# Remodelling a two-helix minibinder on a NADAR domain-containing protein

The binder covers a patch where a loop, a strand and a helical region of the target meet. Lys55 and Gly56 lie in the loop, Phe57 begins the strand residues, and Ser76, Glu77, Tyr80 and Leu81 line the helical side. The patch is mixed: greasy and aromatic at Phe57 and Tyr80, positive at Lys55, negative at Glu77. The target is a NADAR domain-containing protein from a viral metagenome.

Target sequence: MSADKVYFHSRSKDAPPGEGVHEFAKDEKAYEELKKIKDWRKVLSNFHFCPFTYKGFTYNTIEHVYQSQRLGLVCSEKAYLFTLESGDEIGKGDARVARKNRNMIKLEKKMLAKWEEIVDDVQYEAALSKYNACPEALKILRATGEAELWHLVSRSKTHLRFTHLERLRTLLNGD

The binder is a 71-residue minibinder that meets this patch with two helices.

Starting binder sequence: SKALLKLQKMHKKMREPFNEALASAFKKLKNASSSGSEEAEKAKQQFDELFAEMKELSEEFQKLKKKLKKS

Modelled complex:
């Protein structure tokens, strides 16, 4: 029996649950709350703009946290630029600004290996902070029910299952 | 709960002097030459220490917050 699947990214088209590319919904009535919300797929994206606090600093998006923590392995002052507290245009910008600045320092192979060890935990903790701070996002996450949560990297056709969001959804529903 | 809200307010108040010190240290670091100078290295060390202390403060408050939710 196939599990329900929802797919999302920062530029997802607004379509009924199960009708997006690669999606599946056995009974679309299970997702009636999602149908009422315009562009709910974009809200699930790491690019969604909703300020939240993570480890003492304020970030506009999960993408800001991602790039900040990655660069922070080698340079704290570059990591700081991604926070609202820095006052920098990177931290004050949206996720596209954060991503545009991801390569201001090239991480060497050793540091990239360290990043790979912690990136899942960083993403889970950043998402926890976002969904606790952003009621609209939390409502949407809960409304995805038990569906698998997939991210489609549109240019590479890569399918990434966001199991950390599925675990977070389960945790927040248990509260 | 009122205890959780009070803890969050306390955390915010305790972060304010760290944010001010960190912003000041960052400006000193930017004003110092980015290469090699003793002044720039001192400014970077001060910034790194404040940056780490801010993260540690946040972790301590997260631990307290978890205890309140379980009680």
């Amino acid at each position: 029996m196939s599990a329900d699947k929802v797919y999302f990214h920062s530029r997802s088209k607004d379509a009924p649950p199960g009708e997006g590319v690669h999606e599946f919904a056995k009974d679309e009535k299970a997702y009636e709350e999602l149908k009422k919300i315009k562009d709910w797929r974009k809200v699930l994206s790491n690019f969604h703009f909703c300020p939240f606090t993570y480890k003492g600093f304020t970030y506009n998006t999960i993408e800001h946290v991602y790039q900040s923590q990655r660069l922070g392995l080698v340079c704290s002052e570059k990591a700081y630029l991604f926070t609202l507290e820095s006052g920098d245009e990177i931290g004050k910008g949206d996720a596209r600004v954060a991503r545009k600045n991801r390569n201001m320092i090239k991480l060497e192979k050793k540091m990239l290996a360290k990043w790979e060890e912690i990136v899942d935990d960083v993403q889970y903790e950043a998402a926890l902070s976002k969904y606790n701070a952003c009621p609209e996002a939390l409502k949407i996450l809960r409304a995805t029910g038990e569906a698998e949560l997939w991210h489609l990297v549109s240019r590479s056709k890569t399918h990434l299952r966001f199991t950390h969001l599925e675990r977070l959804r389960t945790l927040l529903n248990g509260d | 709960s009122k205890a959780l809200l009070k803890l969050q307010k306390m955390h915010k108040k305790m972060r304010e002097p760290f944010n001010e010190a960190l912003a000041s240290a960052f400006k000193k670091l930017k004003n110092a030459s980015s290469s090699g100078s003793e002044e720039a290295e001192k400014a970077k060390q001060q910034f790194d220490e404040l940056f780490a202390e801010m993260k540690e403060l946040s972790e301590e408050f997260q631990k307290l917050k978890k205890k309140l939710k379980k009680s």

In the starting model, helix 1 of the binder laid Leu22 against Phe57 and Tyr80, and Phe26 against Glu77, Tyr80 and Leu81. Helix 2 added Phe47 and Phe51 over the helical side, Lys44 in a salt bridge with Glu77, and Ser58 and Glu59 near target Lys55.

Structures and outcomes alike were computed from modelled interfaces, not measured by experiment. Each variant was compared with the reference, meaning the best design so far.

## Phe51→Ala

In silico, the Phe51→Ala variant's affinity declined sharply relative to the reference, here the starting design. Phe51, on helix 2 of the binder, had packed against the target's Phe57, Ser76 and Tyr80. The model of the variant gave no trustworthy placement for Ala51. The likely reason is lost size: a methyl group cannot fill the space of an aromatic ring. Phe51 stayed in the reference.

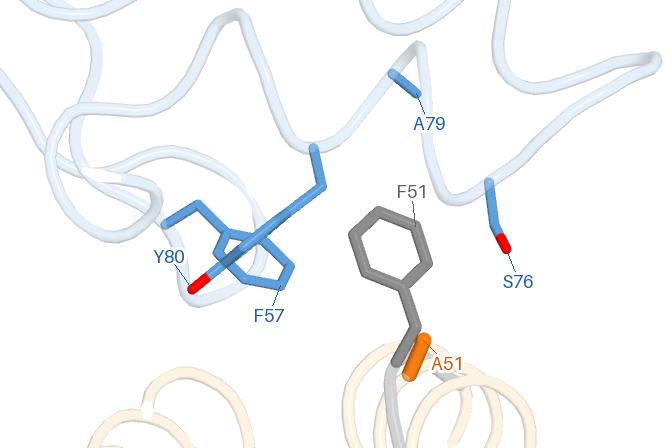
The Phe51→Ala change beside target residues Phe57, Ser76, Ala79 and Tyr80, with the old side chain in gray, the new one in orange and the target's residues in blue. The close-ups each come from a single predicted structure, whose polar contacts are dashed; some don't hold up in repeat predictions, and the text doesn't count them.

## Ala23→Val/Lys55→Trp

Ala23→Val/Lys55→Trp yielded a binder that, compared to the reference, was predicted to grip the target less firmly. Binder Ala23, on helix 1, had only grazed Tyr80, and binder Lys55, on helix 2, had made light contact with the target's Lys55, Phe57 and Gln69. Neither new side chain could be placed reliably. Both were bulkier than what they replaced, which may have been hard to fit, but the pair was tested together and the fault cannot be assigned. Neither change was kept.

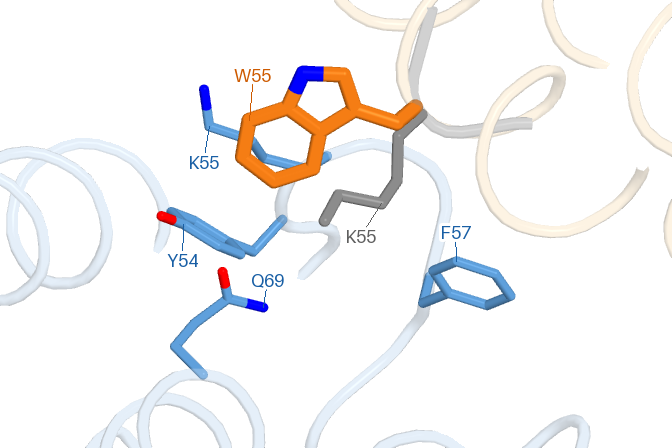
The Lys55→Trp change beside target residues Tyr54, Lys55, Phe57 and Gln69.

## Phe47→Tyr/Ser58→Asn

For the Phe47→Tyr/Ser58→Asn variant, predicted affinity for the target fell relative to the reference. Phe47, on helix 2 of the binder, had packed on Ser76, Glu77 and Tyr80. Ser58, further along that helix, had packed on target Lys55 and hydrogen-bonded to the backbone of Gly56. The new contacts could not be read with confidence. One possibility is that the hydroxyl added at position 47 suited a packed site poorly, though the change at 58 may have contributed. The reference was unchanged.

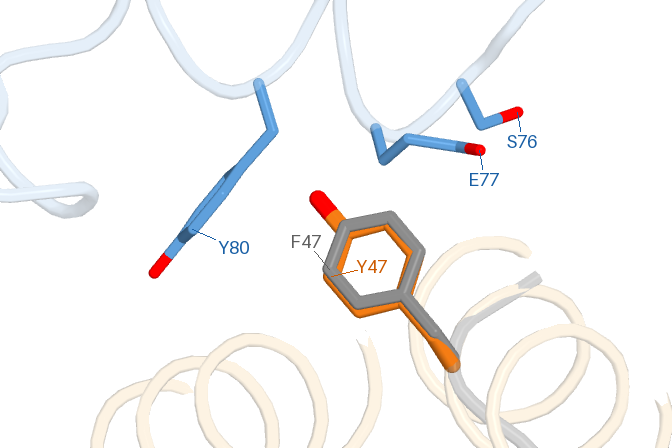
The Phe47→Tyr change, with the variant laid onto the earlier design's pose, beside target residues Ser76, Glu77 and Tyr80.

## Leu22→Ile/Phe51→Tyr

Leu22→Ile/Phe51→Tyr on this binder: the variant was predicted to bind the target more tightly. Ile22 kept the packing of Leu22 on Phe57 and Tyr80, and Tyr51 kept that of Phe51 on Phe57, Ser76 and Tyr80. Elsewhere, binder Lys55 gained a hydrogen bond to the target's Gln69. Tyrosine preserves the aromatic ring, which probably explains why the packing at 51 survived; the listed contacts do not show which change brought the gain. Both were carried forward into a new reference.

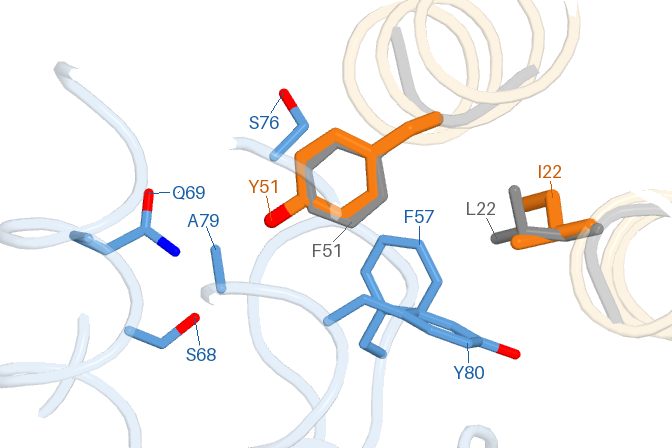
The Leu22→Ile and Phe51→Tyr changes beside target residues Phe57, Ser68, Gln69, Ser76, Ala79 and Tyr80.

## His11→Tyr/Lys55→Gln/Glu60→Ala

Introducing His11→Tyr/Lys55→Gln/Glu60→Ala into the binder increased its predicted affinity for the target. His11, on helix 1, had made no steady contact, whereas Tyr11 hydrogen-bonded to the backbone of Gly56. On helix 2, Gln55 still packed on target Lys55 but lost the bond to Gln69. Position 60 touched nothing before or after. Binder Arg15 also gained a salt bridge with Glu85 and a hydrogen bond to the backbone of Gly56, and Asn19 gained a bond to that same backbone. Replacing lysine with neutral glutamine removed a positive charge near the target's own lysine, which may have helped, but the three changes were not separated. All three joined the reference.

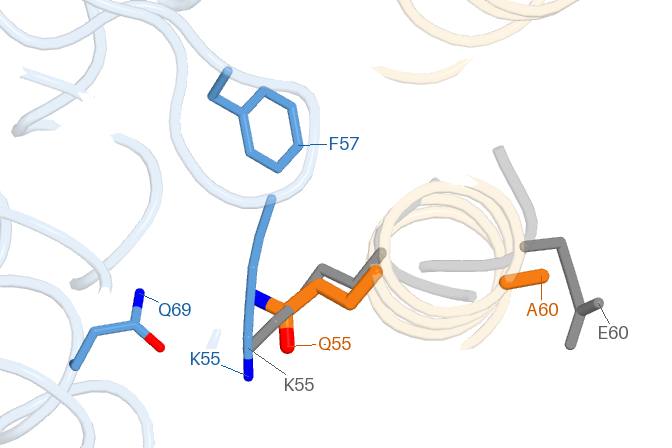
The Lys55→Gln and Glu60→Ala changes beside target residues Lys55, Phe57 and Gln69.

## Asn19→Leu

Asn19→Leu vs. the reference, predicted binding: advantage to the variant. Asn19, on helix 1 of the binder, had hydrogen-bonded to the backbone of Gly56 while packing on Phe57 and Glu85. Leu19 gave up the hydrogen bond and kept the packing. Arg15 also lost its packing on Gly56. As this change stood alone, the gain belongs to it; a plausible reason is that a greasy side chain suits the neighbouring Phe57 better than a polar amide. Leu19 entered the reference.

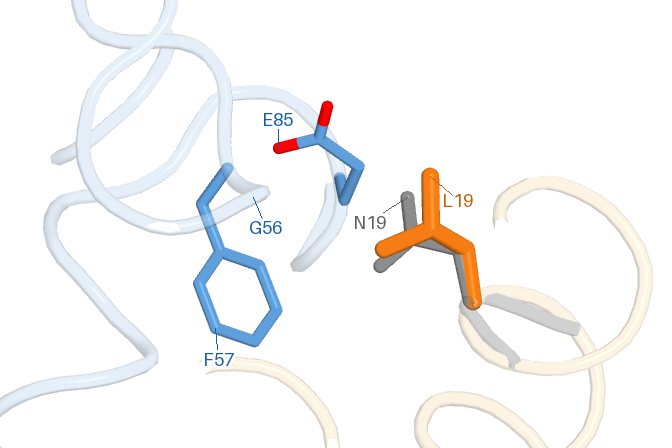
The Asn19→Leu change beside target residues Gly56, Phe57 and Glu85.

## Tyr11→Gln/Phe47→Leu

In silico, the Tyr11→Gln/Phe47→Leu variant's affinity declined sharply relative to the reference. In that reference Tyr11 only brushed Gly56, and Gln11 made no steady contact at all. Leu47 kept packing on Glu77 but lost Ser76 and Tyr80. Binder Lys44 also lost its salt bridge with Glu77, and Arg15 its hydrogen bond to Thr58. New contacts, including a hydrogen bond from binder Asp48 to Ser76, did not make up for this. Leucine lacks the aromatic ring of phenylalanine, which may account for the thinner packing at 47, although the change at 11 came with it. Neither was kept.

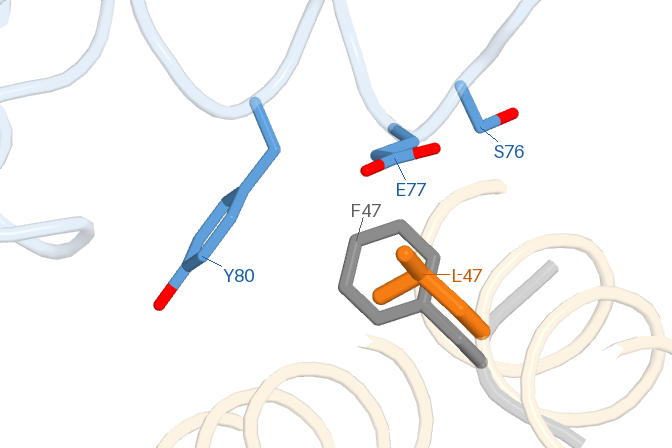
The Phe47→Leu change beside target residues Ser76, Glu77 and Tyr80.

## Ala23→Val/Phe47→Tyr

Ala23→Val/Phe47→Tyr yielded a binder that, compared to the reference, was predicted to grip the target far less firmly. Ala23 had sat lightly against Tyr80, and Phe47 had packed on Ser76, Glu77 and Tyr80. No dependable position emerged for either replacement. Extra bulk at 23 or the polar hydroxyl at 47 could be to blame, and the contacts cannot tell them apart. The reference stood.

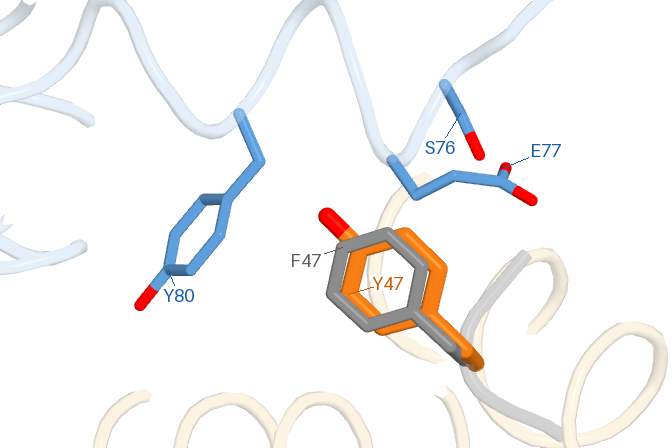
The Phe47→Tyr change beside target residues Ser76, Glu77 and Tyr80.

## Gln55→Leu/Glu59→Trp

For the Gln55→Leu/Glu59→Trp variant, predicted affinity for the target fell relative to the reference. Leu55 still packed on the target's Lys55, as Gln55 had. Glu59, on helix 2 of the binder, had both packed on that lysine and formed a salt bridge with it, whereas Trp59 made no steady contact. The lost charge pairing is the likelier cause, though the change at 55 was not tested alone. Both were dropped.

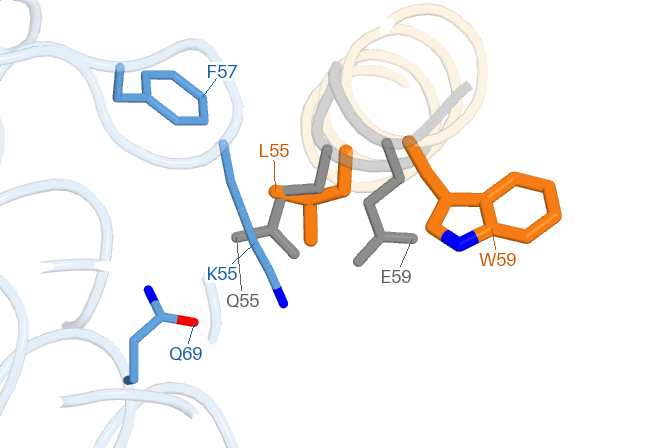
The Gln55→Leu and Glu59→Trp changes beside target residues Lys55, Phe57 and Gln69.

## Arg15→Trp/Phe47→Leu

Arg15→Trp/Phe47→Leu on this binder: the variant was predicted to bind the target much more loosely. Arg15, on helix 1, had joined a salt bridge with Glu85 to hydrogen bonds with Thr58 and the backbone of Gly56. Phe47 had held its usual packing on helix 2. The variant's contacts were too uncertain to describe. Tryptophan has no positive charge to pair with Glu85, a probable part of the loss, but Phe47→Leu may share it. The reference remained.

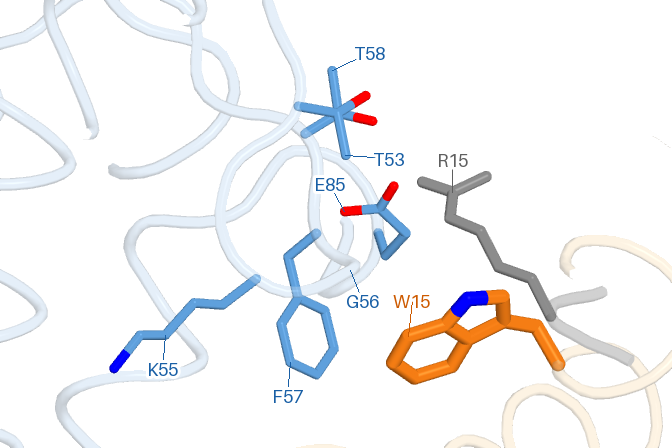
The Arg15→Trp change, with the variant laid onto the earlier design's pose, beside target residues Thr53, Lys55, Gly56, Phe57, Thr58 and Glu85.

## Asp48→Ser/Ser58→Gly/Glu59→Asp

Introducing Asp48→Ser/Ser58→Gly/Glu59→Asp into the binder left its predicted affinity for the target about unchanged. Asp48 had placed a negative charge near the target's Glu77; Ser48 instead hydrogen-bonded to Ser76. Gly58 lost the hydrogen bond to the backbone of Gly56 and most of its contact with target Lys55, while Asp59 kept both the packing and the salt bridge there. Binder Gln55 and Lys66 gained polar contacts with Gln69 and Glu125. Gains and losses may have cancelled. None of the changes was carried forward.

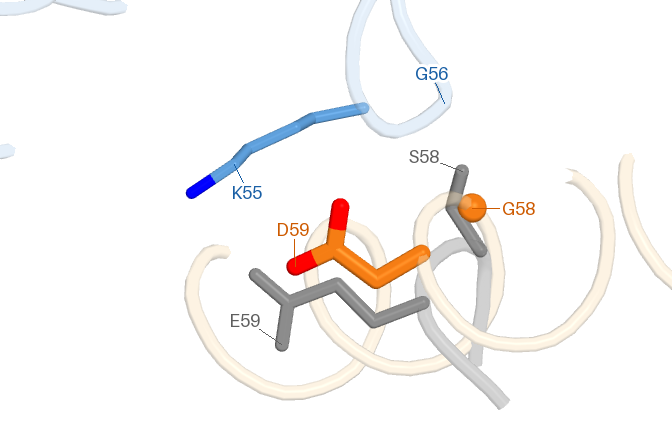
The Ser58→Gly and Glu59→Asp changes beside target residues Lys55 and Gly56.

## Glu59→Asp

Glu59→Asp vs. the reference, predicted binding: close to a tie. Asp59 retained the salt bridge with the target's Lys55 but not the packing of the longer glutamate. Keeping the negative charge was probably enough to hold the level. The reference kept Glu59.

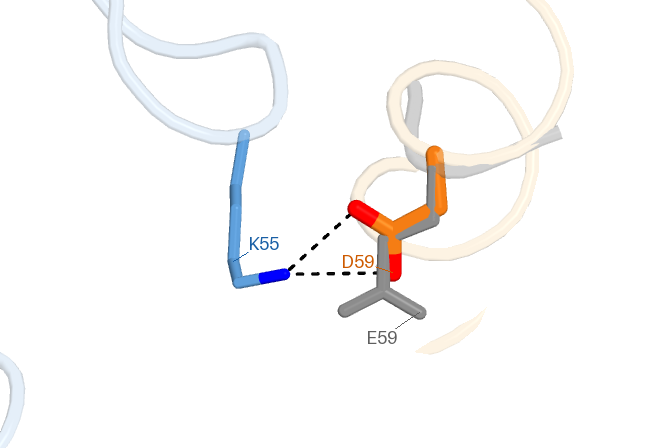
The Glu59→Asp change beside target residue Lys55.

## Arg15→Tyr/Phe47→Leu/Asp48→Pro

In silico, the Arg15→Tyr/Phe47→Leu/Asp48→Pro variant's affinity declined sharply relative to the reference. The whole binder shifted on the target. Tyr15 packed on target Lys55 in place of Arg15's salt bridge and hydrogen bonds, while Leu47 and Pro48 both packed on Tyr80. Leu19 lost Phe57 and Glu85, and Ile22 lost Tyr80. Proline commonly disrupts helices, so Pro48 may have contributed, but three changes and a moved pose leave the cause open. All were set aside.

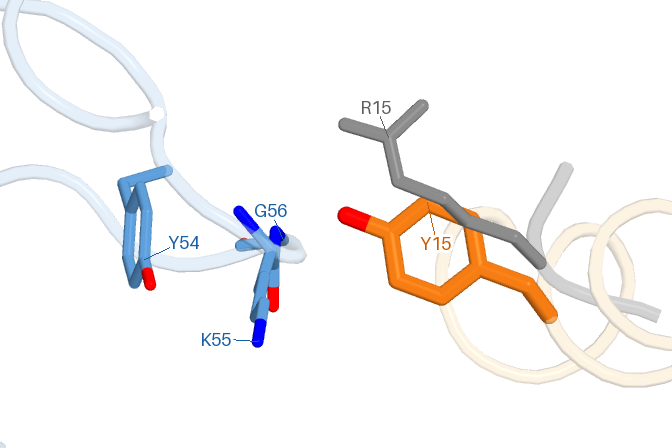
The Arg15→Tyr change, with the old binder laid onto the new pose, beside target residues Tyr54, Lys55 and Gly56.

## Tyr11→Asn/Glu59→Asp

Tyr11→Asn/Glu59→Asp yielded a binder that, compared to the reference, was predicted to grip the target less firmly. Asp59 again kept its salt bridge with the target's Lys55. Asn11 lost the slight touch that Tyr11 had made on Gly56. Since Glu59→Asp alone had been nearly neutral, suspicion falls on position 11, where the smaller side chain may not reach the target. The reference was retained.

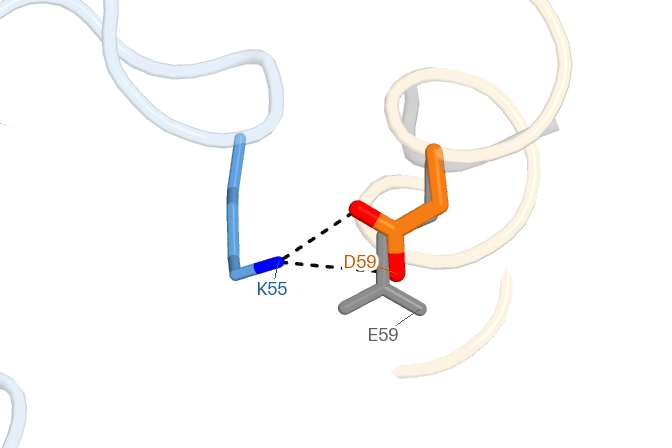
The Glu59→Asp change beside target residue Lys55.

## Arg15→Phe/Tyr51→Phe/Glu59→Tyr

For the Arg15→Phe/Tyr51→Phe/Glu59→Tyr variant, predicted affinity for the target fell steeply relative to the reference. Phe15 packed on Gly56 but lost the salt bridge and hydrogen bonds of Arg15. Phe51 kept the packing of Tyr51 and added Ala79. Tyr59 made no steady contact, ending the salt bridge with target Lys55. Losing two charge pairings is the most likely explanation, though the share of each change is unknown. None was adopted.

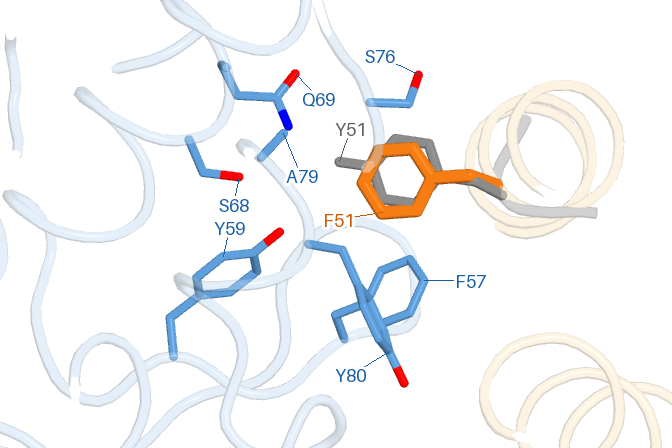
The Tyr51→Phe change beside target residues Phe57, Tyr59, Ser68, Gln69, Ser76, Ala79 and Tyr80.

## The final design

The overall best was the design reached with Asn19→Leu. It carried His11→Tyr, Asn19→Leu, Leu22→Ile, Phe51→Tyr, Lys55→Gln and Glu60→Ala, and was predicted to bind far better than the start.

Final binder sequence: SKALLKLQKMYKKMREPFLEAIASAFKKLKNASSSGSEEAEKAKQQFDELYAEMQELSEAFQKLKKKLKKS

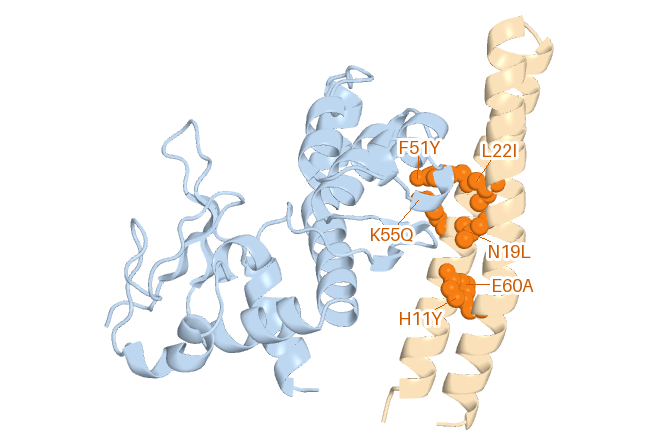
The whole final complex, with the target in pale blue, the binder in pale orange, and the side chains that differ from the start as orange spheres.

## What this target wants from a binder

The predictions favored a greasy, aromatic core framed by matched charges. At binder position 51 an aromatic ring was needed over Phe57, Ser76 and Tyr80: alanine alone was very costly, while tyrosine arrived with a gain. Position 47 seemed to want phenylalanine, since every variant with tyrosine or leucine there did worse, though always alongside other changes. Position 19 favored leucine beside Phe57, even at the price of a hydrogen bond; this was the one gain traced to a single change.

At the rim, charge mattered. Arg15 paired with Glu85, and every aromatic replacement came with a large loss, again in combinations. Position 59 called for an acid facing target Lys55: aspartate did about as well as glutamate, whereas variants with tryptophan or tyrosine fared worse. Position 55 appeared to suit glutamine, and tyrosine seemed worth keeping at 11, both with less certainty.

The predictions advise against shrinking the aromatic at 51, giving up the charges at 15 and 59, or placing proline at 48. Valine at 23 also looked unpromising, but was never tested alone.